A tryptophan sat amid the site addressed on toxin CcdB from Enterobacterales, with a lysine-bearing loop to one side and a broad nonpolar surface to the other. The binder was a helical miniprotein of 92 residues.

Target sequence: MSQFDVYRNPSVKSNPLWPYYLIIQHDYFEDLSTRLVVPLVSKNDLSLNQKRITPLVNVNGADYYVFTPAMTFLDAKKINKMDFVCNVTASRSEIISAFDALLTNT

Starting binder: SELEKLLDEFAKFGDKEGLEVVELVRKAMRRGSFTKEEIDEILRRLAKIADKTDNEEMRRTAMMIIMQIQLISVANGHWSANYASVSKELLN

All structures and outcomes here were computed, so each verdict reflected a model's reading of the interface and no laboratory measurement. Each step was compared with the best design up to that point, called the template.

At the start, the binder's helix 4 laid Met63 and Met67 against that tryptophan, Trp18, and continued across target Phe67 and Pro69. The binder's Trp79 followed in a loop, and helix 5 ran past target Thr72 and back to Trp18.

The first step combined Q70D in helix 4 with L91F in helix 5, and ranked far worse. Binder Gln70 had rested on target Phe67 and Pro69, and Leu91 on target Trp18 and Leu74, but the variant could not be placed reliably. A carboxylate against nonpolar rings was a plausible cause, though this pair alone could not assign blame.

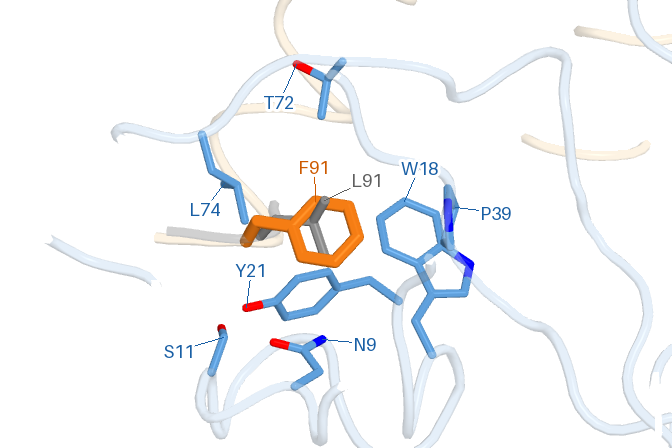
L91F is shown near target Trp18, Tyr21 and Leu74, with the old side chain gray, the new one orange and target residues blue. Each close-up shows one of several predicted models, with close polar atoms joined by dashes; some don't hold up in repeat predictions, and the text doesn't count them.

E56I, A84M and S87P together had a negative predicted effect. In helix 5, Ala84 and Ser87 had hydrogen-bonded to target Thr72 and Ala70. Both bonds vanished as the pose shifted: Met84 lay against target Trp18, Pro39, Phe67 and Ala70, and Pro87 against Ser11 and Trp18. Ile56, in helix 4, only grazed target Pro16. Proline lacks serine's hydroxyl and can distort a helix, which may have contributed.

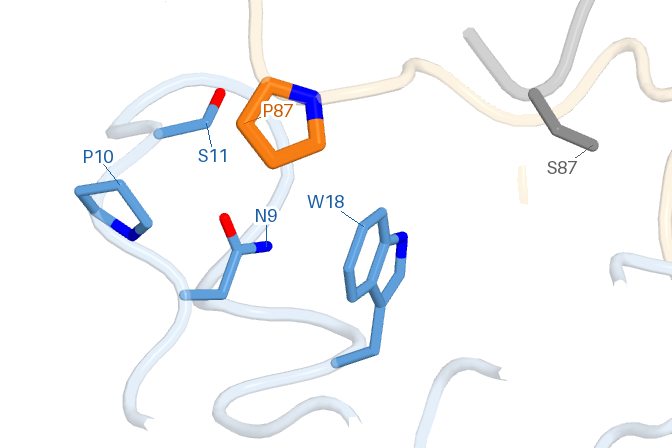
S87P is shown near target Ser11 and Trp18, with the old binder laid onto the new pose.

The helix 4 pair Q70I and V74Y was inferior by the score. Ile70 kept glutamine's contacts with target Phe67 and Pro69, whereas Tyr74 retained target Ile53 and Leu102 but lost valine's contact with Pro69. Binder Trp79 also lost its hydrogen bond to Pro69 and its contact with target Leu103, suggesting that the larger ring crowded this corner.

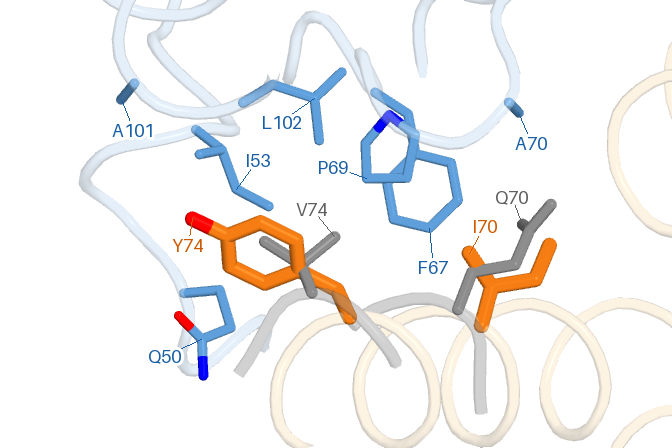
V74Y and Q70I are shown with target Ile53, Phe67, Pro69 and Leu102.

W79I, a single substitution in the binder's loop, was predicted to impair binding. Tryptophan had covered target Pro69, Met71, Leu102 and Leu103 while donating a hydrogen bond to the Pro69 backbone. Isoleucine made no consistent contact. Being nonpolar was apparently insufficient here without the indole's reach and its NH group.

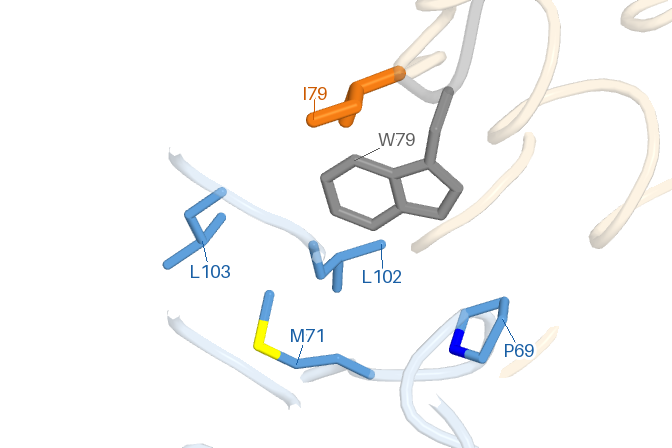
W79I is shown with target Pro69, Met71, Leu102 and Leu103.

With L90I and L91W, at the end of helix 5, the ranking was essentially unchanged. Trp91 kept target Trp18 and traded Leu74 for Tyr21, Val37, Pro39 and Thr72, adding a backbone hydrogen bond to Ser11. Ile90 preserved its backbone bonds but left Trp18, and binder Ala84 and Ser87 lost their hydrogen bonds to the target. Gains and losses may have cancelled, and the pair was not kept.

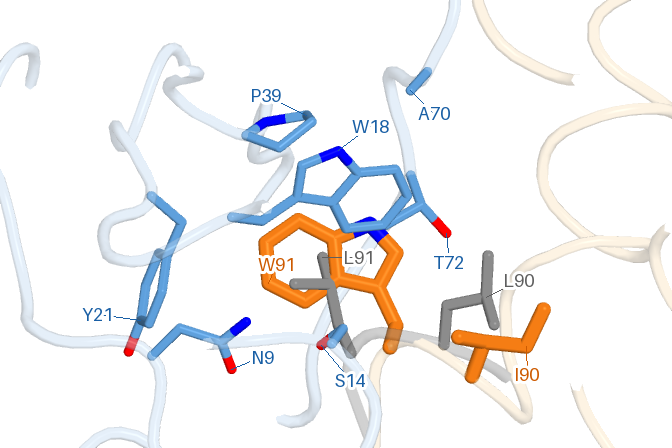
L91W and L90I are shown with target Ser14, Trp18, Tyr21 and Pro39.

The predicted effect of M67L, W79M and N92D was strongly negative. No dependable complex emerged. Binder Met67 had spanned target Leu17, Trp18, Val41, Leu46 and Phe67, while the terminal Asn92 had only brushed target Ser11 and Leu74. Removing the indole at 79 had already proved costly, but the share of each substitution here was unknown.

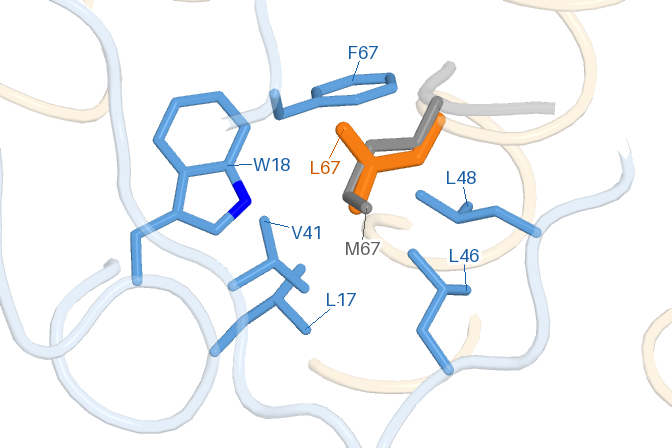
M67L is shown among target Leu17, Trp18, Val41, Leu46 and Phe67.

Q70E alone ranked far worse. Glutamate is nearly the shape of the glutamine that had lain on target Phe67 and Pro69, yet the model could no longer settle on a binding mode. The likely reason was the cost of burying a negative charge without a partner, which would also account for the earlier aspartate result.

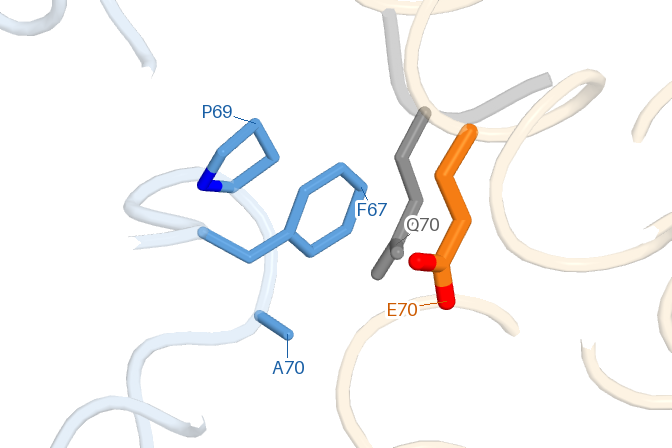
Q70E is shown with target Phe67, Pro69 and Ala70.

D51K in helix 3 and A84M in helix 5 together ranked better, and both entered the template. Lys51 gave up aspartate's salt bridge to target Lys13 but kept the backbone hydrogen bond. Met84 preserved alanine's contact and backbone bond with target Thr72 and extended to target Met71. The added nonpolar contact was a reasonable explanation, although neither substitution was tested alone. The salt bridge was evidently dispensable in this combination.

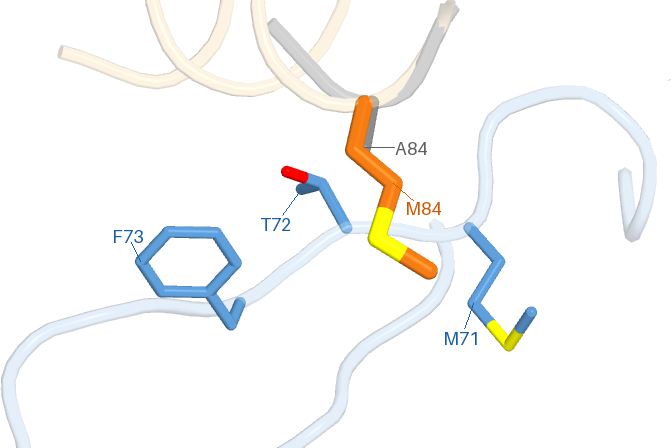
A84M is shown with target Met71, Thr72 and Phe73.

On this template, M67I, Q70I and L90S were predicted to impair binding severely. Ile67 met the same target residues as methionine, but Ile70 held only target Phe67, losing Pro69 and Ala70. Ser90 added hydrogen bonds to target Asn9 and Trp18, while binder Trp79 lost target Met71. The extra polar bonds did not rescue the design, and the beta-branched isoleucines may have fitted helix 4 poorly.

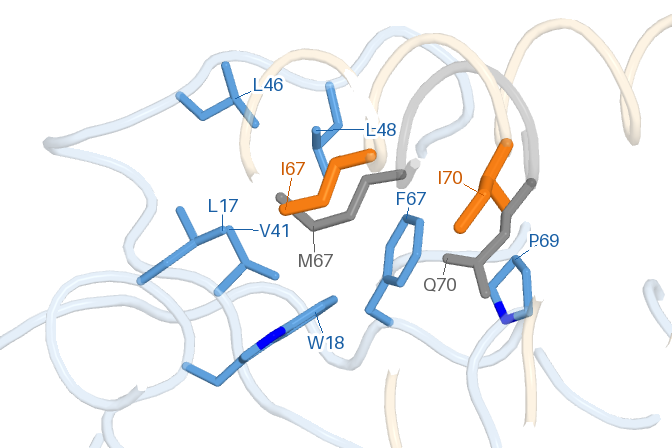
M67I and Q70I are shown with target Trp18, Leu46, Phe67 and Pro69.

M67R with Q68I, both in helix 4, was far inferior by the score. The binder had no credible placement afterwards. Its Gln68 had only skimmed target Leu46, Ser47 and Leu48, whereas Met67 had filled the nonpolar patch between target Trp18 and Phe67. A charged guanidinium group in that patch seemed the likelier problem.

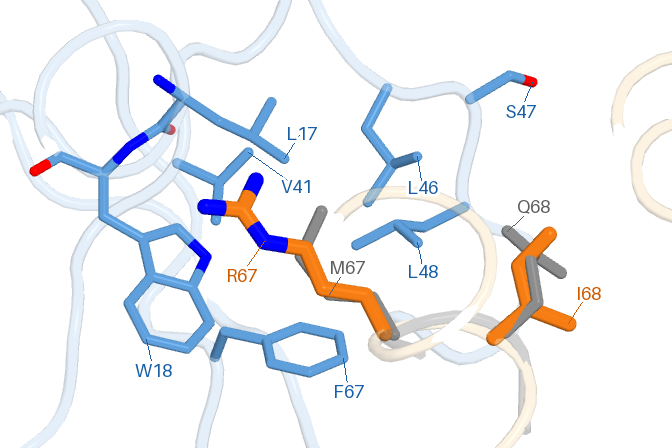
M67R and Q68I, laid onto the earlier design's pose, are shown near target Trp18, Leu46, Ser47 and Phe67.

The step carrying E56D, M63R and G77F had a large negative predicted effect. Its geometry was too uncertain to read. Beforehand, binder Glu56 had scarcely reached target Pro16 and the loop residue Gly77 had no stable contact, but Met63 had lain on target Ser14, Leu17 and Trp18. Arginine may have been unsuited to that largely nonpolar spot, though replacing a loop glycine could also have strained the binder.

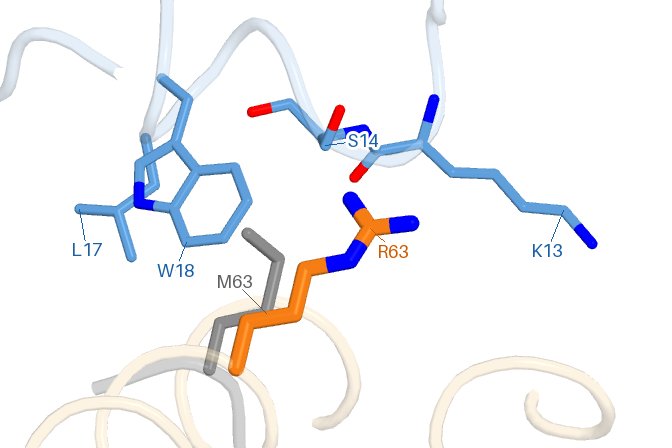
M63R, laid onto the earlier design's pose, is shown near target Lys13, Ser14, Leu17 and Trp18.

L91F by itself ranked about level with the template and was not adopted. Phenylalanine kept leucine's contacts with target Trp18 and Leu74 and added Asn9, Tyr21, Pro39 and Thr72. Elsewhere, binder Met67 lost target Trp18 and Gln70 lost target Ala70, perhaps offsetting the gain. This tolerance of the ring pointed further to Q70D as the trouble in the first step.

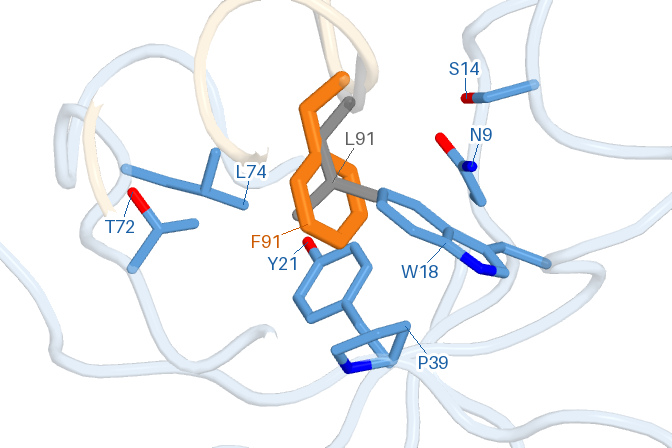
L91F is shown with target Asn9, Trp18, Tyr21, Pro39, Thr72 and Leu74.

Q70L was predicted to improve binding and was carried forward. Leucine touched the same target residues as glutamine, namely Phe67, Pro69 and Ala70, so the benefit probably came from covering them with hydrocarbon in place of a polar amide. Isoleucine had appeared here only in losing combinations, where either its branching or the accompanying substitutions could have been responsible.

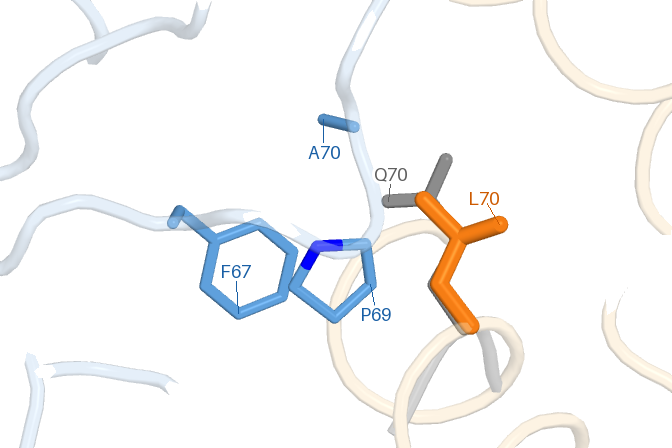
Q70L is shown with target Phe67, Pro69 and Ala70.

Combining M63F, L71A and K88A gave a design that ranked far worse. Phe63 kept methionine's partners, Ala71 still touched target Phe67, and Ala88 retained the backbone bond to target Thr72 while losing lysine's contact with Phe73. These modest contact changes did not explain so large a drop.

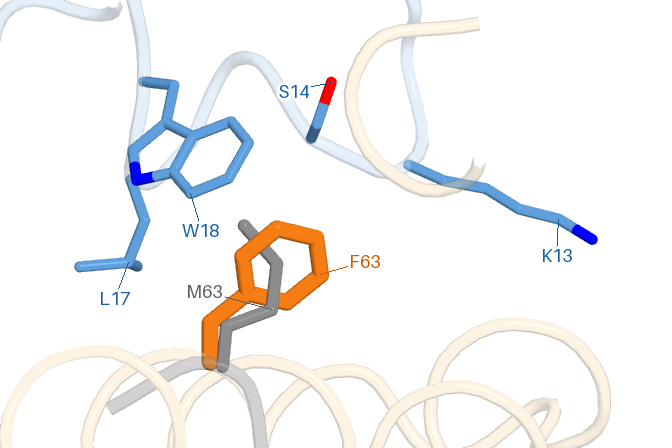
M63F is shown with target Ser14, Leu17 and Trp18.

For R59W, in helix 4, the predicted effect was negative. Arginine had rested on target Lys13 and hydrogen-bonded to its backbone. Tryptophan spread onto target Ser14, Leu17 and Trp18 but lost that bond, and binder Lys51 lost its own bond to Lys13. Binder Met63 and Met67 ceded target Ser14 and Leu17, respectively, so the indole seemed to compete with its neighbours for surface already covered.

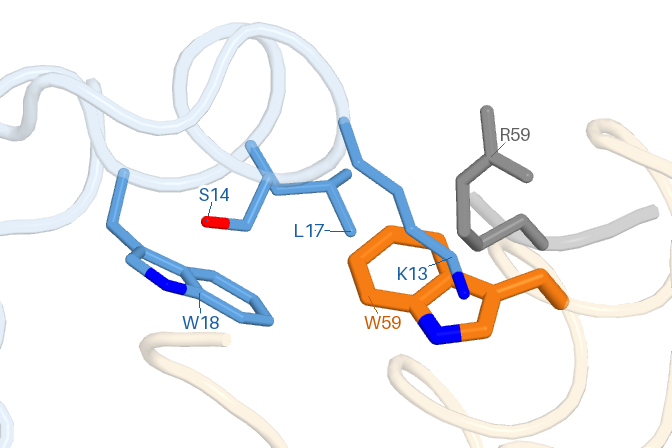
R59W is shown with target Lys13, Ser14, Leu17 and Trp18.

M63L, L71I and L91Q ranked worse as a set. Ile71 added target Gln50 and Ile53 to leucine's contact with Phe67, but binder positions 63, 87 and 91 all lost touch with target Trp18. Gln91 was left with target Leu74 alone. Uncovering the indole plausibly outweighed the gain at 71.

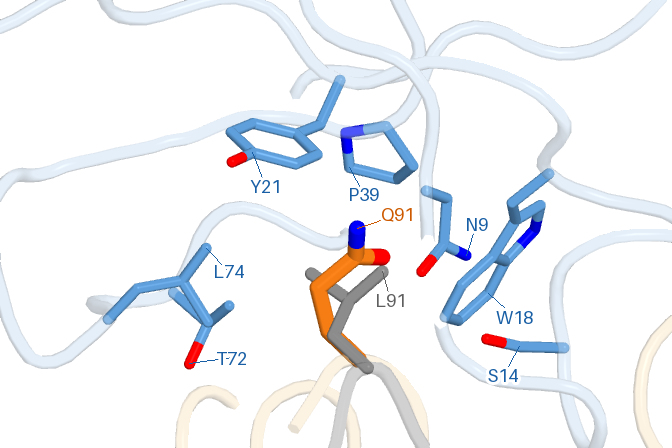
L91Q is shown with target Trp18, Tyr21 and Leu74.

S85P, S87I and L91F, all in helix 5, were superior by the score and were kept. Ile87 gave up serine's hydrogen bond to the target Ala70 backbone but set a larger nonpolar group against Trp18, Ala70 and Thr72. Phe91 again reached beyond target Trp18 and Leu74 to Asn9, Tyr21, Pro39 and Thr72. Pro85 lightly touched target Phe73, where serine had made no lasting contact, and binder Met84 reached Phe73 too. Since L91F had been neutral on an earlier template, the gain probably depended on its companions or on the combination.

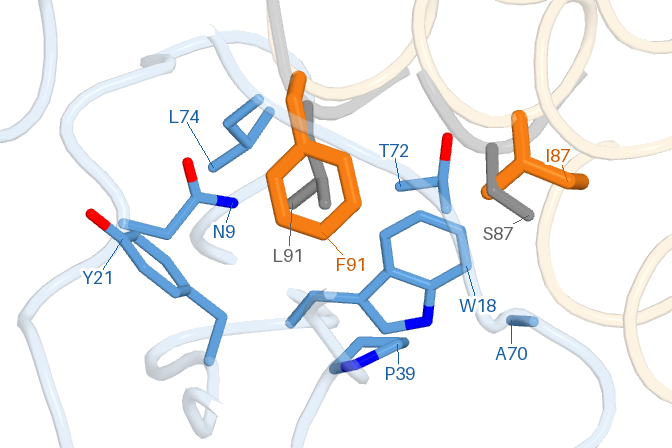
L91F and S87I are shown with target Trp18, Tyr21, Pro39, Ala70 and Thr72.

That design was the best overall, carrying D51K, Q70L, A84M, S85P, S87I and L91F. It ranked far better than the start, and its interface was predicted with confidence.

Final binder: SELEKLLDEFAKFGDKEGLEVVELVRKAMRRGSFTKEEIDEILRRLAKIAKKTDNEEMRRTAMMIIMQILLISVANGHWSANYMPVIKELFN

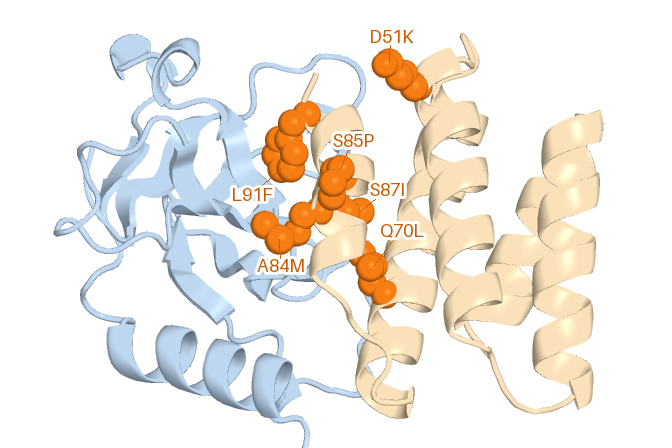
The whole final complex is shown with the target pale blue, the binder pale orange and the side chains that differ from the start as orange spheres.

The predictions favored a continuous nonpolar face over target Trp18, Phe67 and Pro69. On binder helix 4, that meant flexible methionines at 63 and 67, leucine at 70, and the original Leu71 and Val74, although only position 70 among these was tested singly. On helix 5, they favored Met84 over target Met71, Thr72 and Phe73, with Ile87, Leu90 and Phe91 around target Trp18, a preference that rested on combined substitutions. At the edges, binder Trp79 and Arg59 each paired packing with a hydrogen bond to the target backbone, and both outranked their replacements.

The predictions disfavored an acid at binder position 70 most clearly, followed by combinations that put arginine at 63 or 67, placed tyrosine at 74 or proline at 87, or uncovered target Trp18. Extra contacts from larger rings did not suffice. The better-ranked designs matched nonpolar side chains to nonpolar surface while keeping the hydrogen bonds to target Lys13, Pro69 and Thr72.